# Substitutions in a minibinder against a Gibberella fujikuroi barrel protein

The target is the stress-response A/B barrel domain-containing protein from Gibberella fujikuroi.

Target sequence: MSITHTVLFQFKDSVDQKDVTKTCDDFLQLKDLCIHPTSKKPYITSLQGGKDNSPEGMQNGITHGFVATFESAEDRDYYVKTDPAHQAFIAQVGGLVEKAIVVDFTNGVY

Starting binder sequence: QRAFASAEERLDRFIRFARGNAKALVFGLHKYAELLGVSAEETLEHLRRQGLGEVAEAYRDLVENGPDFDERKYFQ

Co-folded model of the target and the binder:
């Protein structure tokens, strides 16, 4: 069952735009860098994200959103728990965000 | 095409990607190179070619010493 992995960031006000841009580019690079240990191939099926531009005013402080998809919960679990490119990204982003919200789901499952 | 870059190309991308945090780079690269099947000697060459000689020294020590690696020698 496909998994949708949604990550919302509130970057700290003190973080320079140059660093925000680099962090977002680095996040998008994970689609190419994240390799599954069995297949030796990329396993993130899609990864997109960007700066909030919603006109509704319901961001609750969130500045940027990212959405990734995986073919299985097993692939998502490897990404979250083990993938060295993901771990390196997390290490770099931790000081730049005020908060992060992560919501994962299978389409149509309530 | 580009989604299937060579192991060496991915290794170089990882180094550029993670170089802002030397500790994360050394530990992450050890795992990532093993995942890609790239030798420690080749990995050292990639680090040196990118001007990361001090990182290369820490990486070699980690590979050679494994669980006995003392990160305090390189990172504060």
């Amino acid at each position: 069952m496909s998994i949708t992995h949604t990550v919302l960031f509130q970057f700290k006000d003190s973080v320079d735009q140059k660093d925000v841009t680099k962090t977002c580019d680095d996040f998008l690079q994970l689609k190419d860098l994240c390799i599954h240990p069995t297949s030796k191939k990329p396993y993130i099926t899609s990864l997109q994200g960007g700066k909030d531009n919603s006109p509704e005013g319901m961001q609750n402080g969130i500045t940027h959103g990212f959405v990734a998809t995986f073919e299985s919960a097993e692939d998502r679990d490897y990404y979250v728990k083990t993938d060295p490119a993901h771990q390196a990204f997390i290490a770099q982003v931790g000081g730049l965000v005020e908060k992060a919200i992560v919501v994962d789901f299978t389409n149509g499952v309530y | 095409q580009r989604a299937f870059a060579s192991a060496e190309e991915r290794l170089d991308r990882f180094i550029r990607f993670a170089r802002g945090n030397a500790k994360a780079l050394v530990f992450g690269l050890h795992k990532y190179a093993e995942l890609l099947g790239v030798s420690a000697e080749e990995t050292l060459e990639h680090l040196r070619r990118q001007g990361l000689g001090e990182v290369a020294e820490a990486y070699r020590d980690l590979v050679e010493n494994g669980p006995d690696f003392d990160e305090r020698k390189y990172f504060q």

All structures and outcomes here are computed by a structural model, and none has been verified by measurement.

Step 1. The short version for A3L+A24Y: worse predicted binding. Binder position 3, in a loop, makes no lasting contact with either side chain. In helix 2, Y24 rests against target A91, which alanine only grazes. The added contact does not explain the decline, and the starting sequence remains the working design.

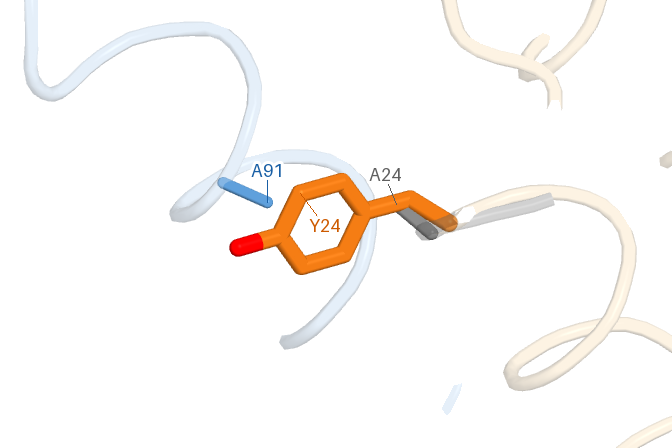
A24Y beside target A91, with the old side chain gray, the new one orange and the target's residues blue. Each close-up shows one of several predicted models, with close polar atoms joined by dashes; the discussion ignores those that don't recur across predictions.

Step 2. The L35E variant is predicted to bind less avidly than the working design. Binder L35, in helix 2, lies against target I35, P37 and P84. Glutamate keeps P37 and the backbone hydrogen bond to K40, and adds a hydrogen bond to Y78, but loses I35 and P84. A charge probably suits this nonpolar patch poorly, so leucine stays.

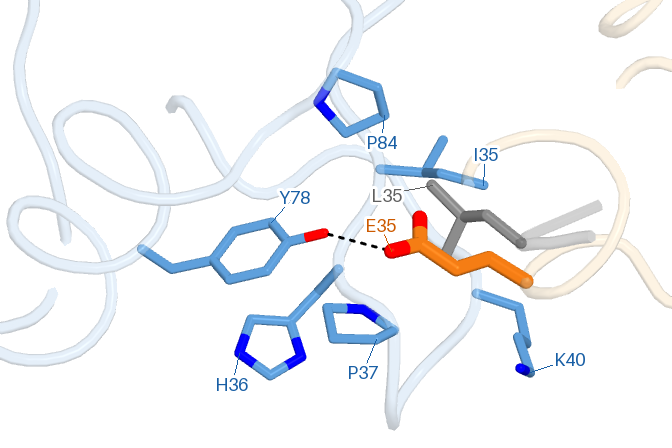
L35E among target I35, P37, K40, Y78 and P84.

Step 3. The modelled interaction is essentially unaffected by F17L+R19Y+L35I. In binder helix 1, L17 retains target D26, A88 and F89 and adds A85, but gives up L30, L33 and a backbone hydrogen bond to Q92. Binder Y19 forms such a bond instead, while isoleucine at 35 preserves leucine's contacts. Gains and losses may cancel, and nothing is carried forward.

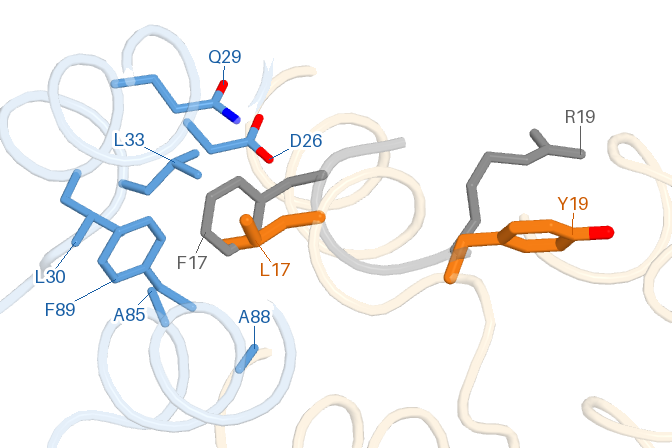
F17L and R19Y, with target D26, L30, L33, A85, A88 and F89.

Step 4. For F14I, the prediction is worse binding. The ring of binder F14, in helix 1, covers target A85 and A88, whereas isoleucine reaches only A85. Alanines leave room on a helix surface, and a broad ring plausibly fills it better. F14 stays.

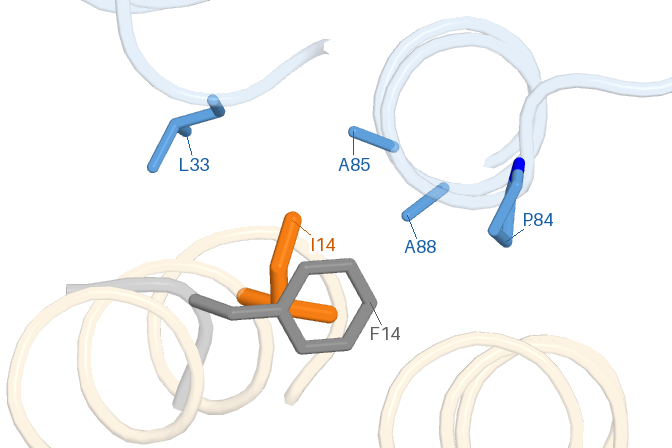
F14I near target P84, A85 and A88.

Step 5. The A18N+L35W variant is expected to bind far less avidly than the working design. The model cannot place it reliably on the target, so its contacts are unknown. Tryptophan may be too bulky for the patch around target P37, or asparagine may disturb binder position 18's backbone hydrogen bond to target Q92. Both are dropped.

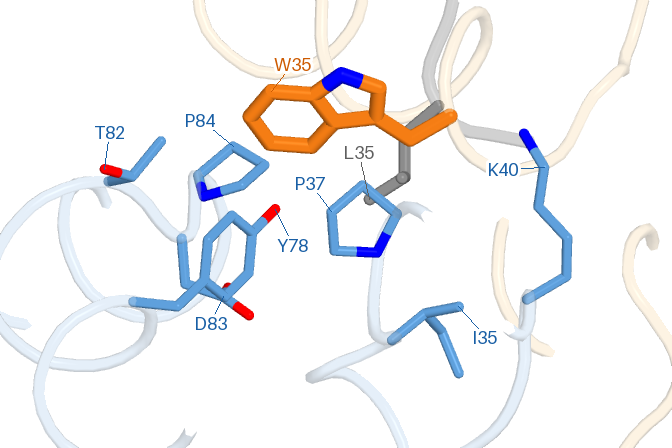
L35W, with target I35, P37, K40, Y78 and P84.

Step 6. The predicted interaction benefits from L35I alone. Isoleucine keeps target I35, P37 and P84 and the backbone bond to K40, so the visible changes lie nearby. Binder F14 trades target A88 for P84, F17 gains Q29, and Y32 gains target I35. The branch close to isoleucine's backbone may seat the helices slightly differently. This variant becomes the working design.

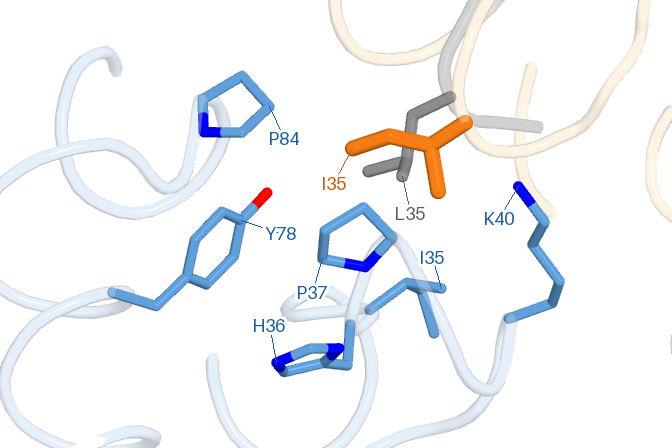
L35I against target I35, P37, K40 and P84.

Step 7. The short version for R10Q+K31P: better predicted binding. In binder helix 1, Q10 keeps arginine's hydrogen bond to the backbone of target D32 but lets go of I35 and P42. In helix 2, P31 still meets target P84, without lysine's hydrogen bond to Q87. Contacts are lost, so they do not explain the gain, and neither substitution can take sole credit. Both join the working design.

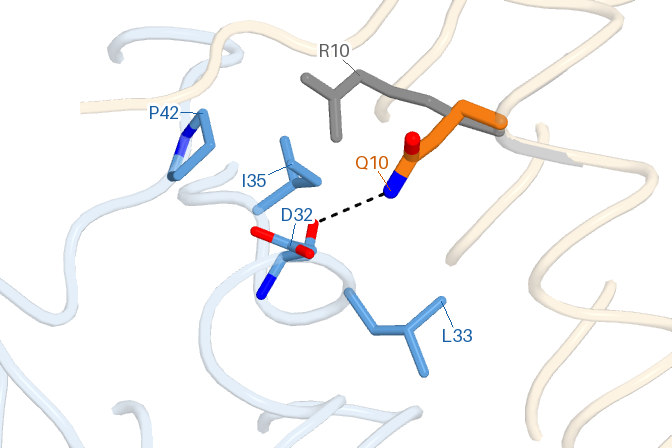
R10Q beside target D32, L33, I35 and P42.

Step 8. The G28Q+I35L variant is predicted to bind about as well as the working design. Glycine 28, in binder helix 2, merely brushes target P84, while glutamine spreads over P84, Q87 and A88. Leucine at 35 gains P84 but loses target I35 and the K40 bond. Given step 6, a gain at 28 may be offsetting the return to leucine. Neither is kept.

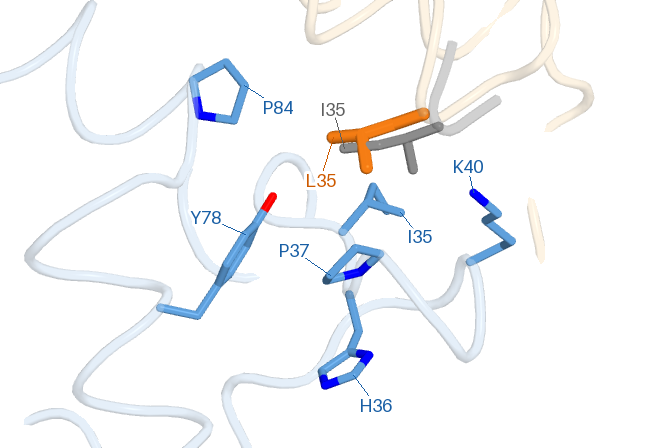
I35L among target I35, P37, K40 and P84.

Step 9. The modelled interaction suffers with F17S. Binder F17 lies against target D26, Q29, L30, L33 and F89, and small, polar serine makes only glancing contacts. A new salt bridge from binder R2 to target D32 does not compensate. The site appears to need a sizeable hydrophobic side chain, and F17 stays.

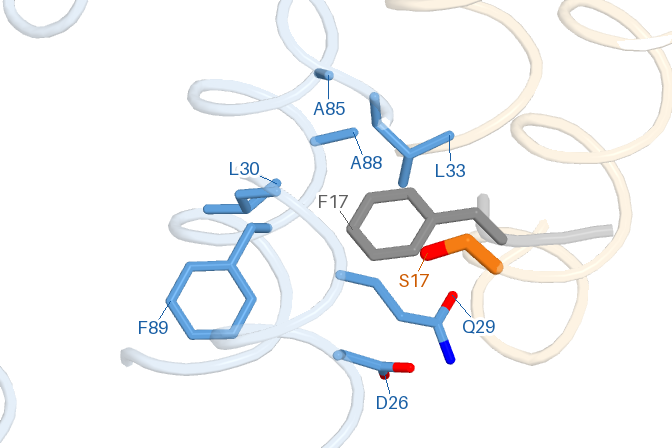
F17S facing target D26, Q29, L30, L33 and F89.

Step 10. For F4M+R13Y+F14A, the prediction is far worse binding, with no trustworthy placement on the target. Binder F4 only skims a target loop beforehand, but R13 forms a salt bridge with target D32, and F14 covers P84, A85 and A88. Removing the ring is a plausible cause after step 4, though the other substitutions may contribute. All are discarded.

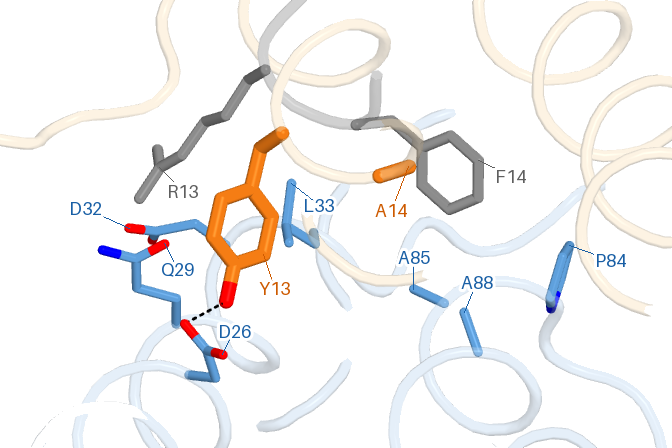
R13Y and F14A, with target D32, L33, P84, A85 and A88.

Step 11. The E8D+P31E+I35L variant is expected to bind far less avidly than the working design. Binder position 8 makes no steady contact, E31 still touches target P84, and leucine at 35 trades target I35 for P84. Binder F14 and A24 lose target P84 and A88, respectively. These shifts hardly explain so large a drop. A negative charge beside nonpolar P84 is one untested possibility, and the working design stands.

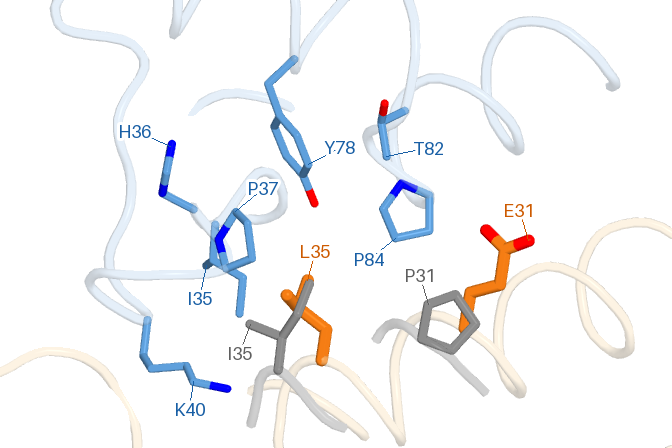
I35L and P31E, with target I35, P37, K40 and P84.

Step 12. The predicted interaction benefits from G28N+E42R+V55S. Binder N28 settles against target P84 and A88, while binder F14 and A24 respectively release those residues. Positions 42 and 55, in binder helices 3 and 4, have no lasting target contact before or after. Filling the space left by glycine is an appealing explanation, but effects through charge or folding cannot be excluded. All three enter the working design.

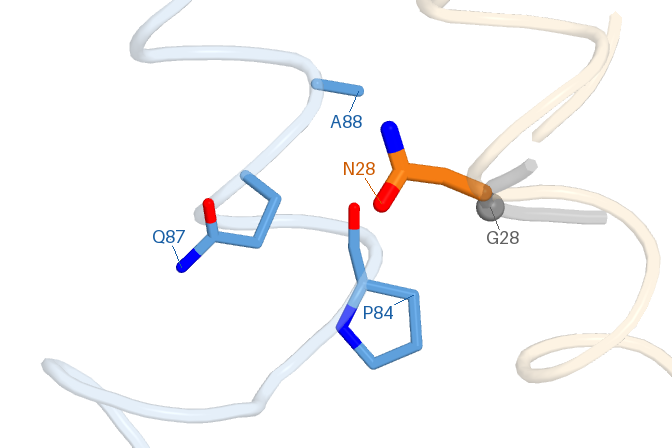
G28N beside target P84, Q87 and A88.

Step 13. The short version for F4V+R13E+F17L: no appreciable change in predicted binding. Binder V4 loses target P42, and E13 exchanges the D32 salt bridge for a hydrogen bond to Q29. L17 keeps target D26, L33 and F89 but not Q29 or L30, while binder N21 gains A91 and Q92. The salt bridge seems dispensable in this combination, and leucine again looks tolerable at 17. None is adopted.

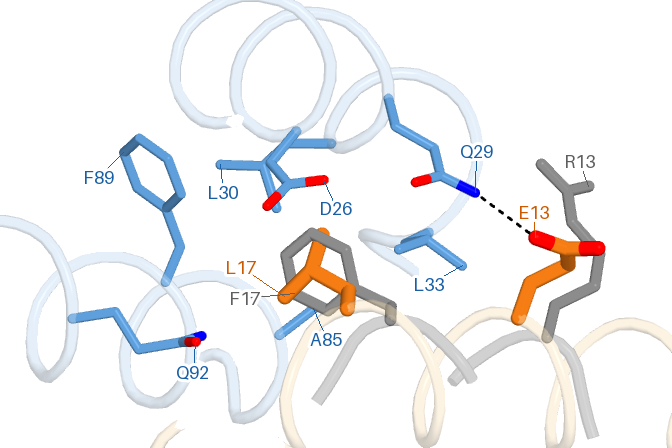
F17L and R13E, with target D26, Q29, L30, L33 and F89.

Step 14. The E8D+F27L variant is predicted to bind about as well as the working design, which is retained. Neither binder position, in helices 1 and 2 respectively, steadily touches the target before or after. This also makes E8D an unlikely cause of the drop in step 11.

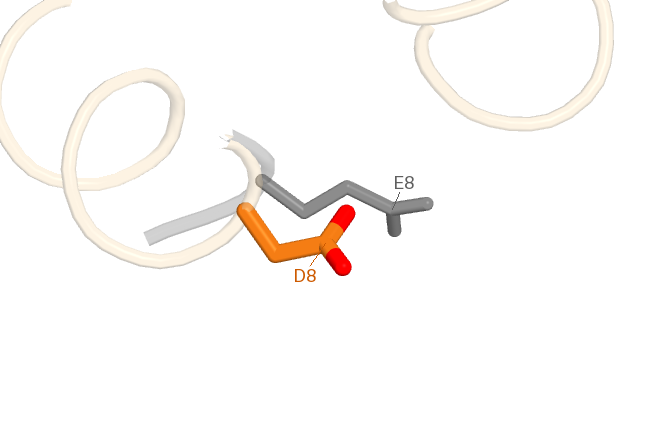
E8D, with no target residue close enough to be drawn.

Step 15. The modelled interaction suffers with Q1W+Y32I. Binder Y32, in helix 2, rests on target L33 and P84 and hydrogen-bonds to the L33 backbone. Isoleucine touches P84 and A85 but has no hydroxyl for that bond, and it loses L33 altogether. This probably outweighs the new contact and hydrogen bond between binder W1 and target D32, although the substitutions are not separated. Both are rejected.

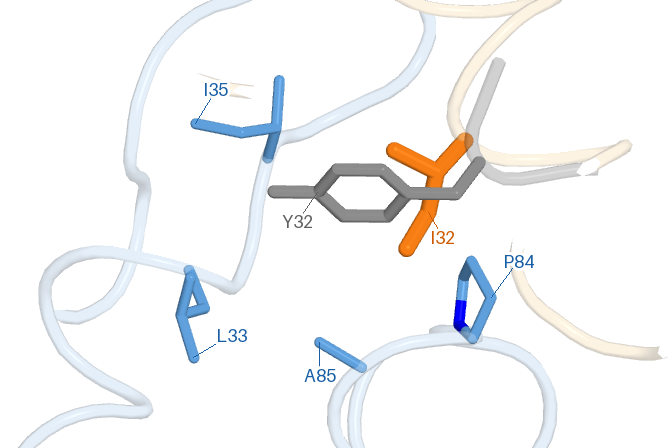
Y32I near target L33, P84 and A85.

Step 16. For Q10Y+F14L, the prediction is worse binding. Binder Y10 touches target I35 but forfeits the bond to the D32 backbone. L14 reaches A85 and misses A88, just as isoleucine does in step 4, which casts suspicion on the missing ring. The working design is unchanged.

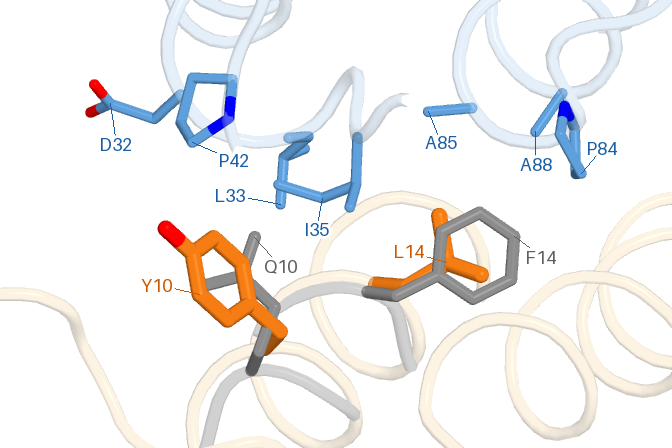
Q10Y and F14L, with target D32, I35, A85 and A88.

Step 17. The Q10L variant is expected to bind about as well as the working design. Leucine replaces the bond to the target D32 backbone with nonpolar contacts to L33 and I35, and binder R13 gains a hydrogen bond to Q29. The exchange appears even, further implicating position 14 in step 16. Q10 stays.

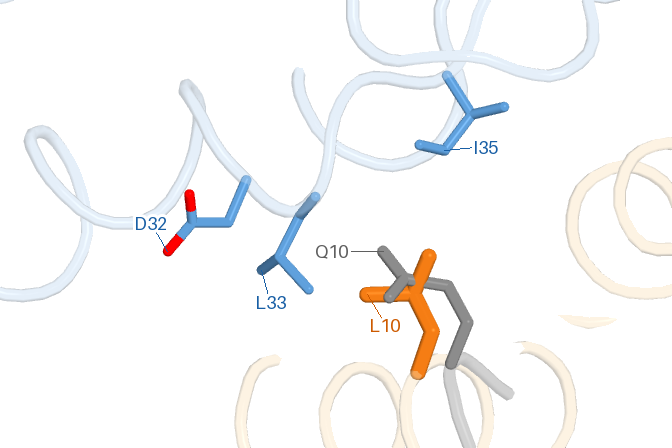
Q10L beside target D32, L33 and I35.

Step 18. The predicted interaction is essentially unaffected by R13K. Lysine, also long and positively charged, preserves the salt bridge with target D32. R13 is retained.

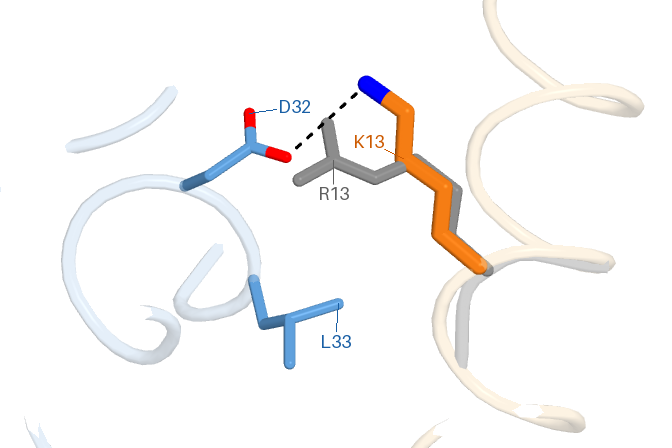
R13K near target D32 and L33.

The best design is the one from step 12, carrying R10Q+G28N+K31P+L35I+E42R+V55S. It is predicted to bind far better than the starting design, and its interface is modelled with confidence.

Final binder sequence: QRAFASAEEQLDRFIRFARGNAKALVFNLHPYAEILGVSAERTLEHLRRQGLGESAEAYRDLVENGPDFDERKYFQ

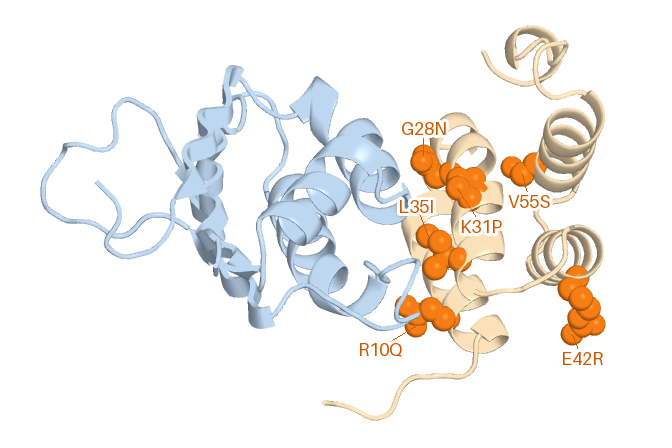
The whole final complex, with the target pale blue, the binder pale orange and the side chains that differ from the start as orange spheres.

Against this target, the predictions favor a largely hydrophobic face on binder helices 1 and 2. Position 14 does best with phenylalanine over target A85 and A88. Position 17 needs hydrophobic bulk against target L33 and F89, supplied by phenylalanine or, in the combinations tried, leucine. Position 35 favors isoleucine against target I35, P37 and P84. Tyrosine appears to suit position 32, combining nonpolar contact with a hydrogen bond to the target L33 backbone.

Binder N28 and P31 beside target P84 are also favored, though each arrives with other substitutions. There is more freedom near target D32, where binder position 10 accepts glutamine or leucine and position 13 accepts arginine or lysine.

The predictions argue against removing the ring at binder position 14, a small polar residue at 17 and glutamate at 35. With less certainty, because they come only in combinations, they also discourage tryptophan at 35, glutamate at 31 and isoleucine at 32.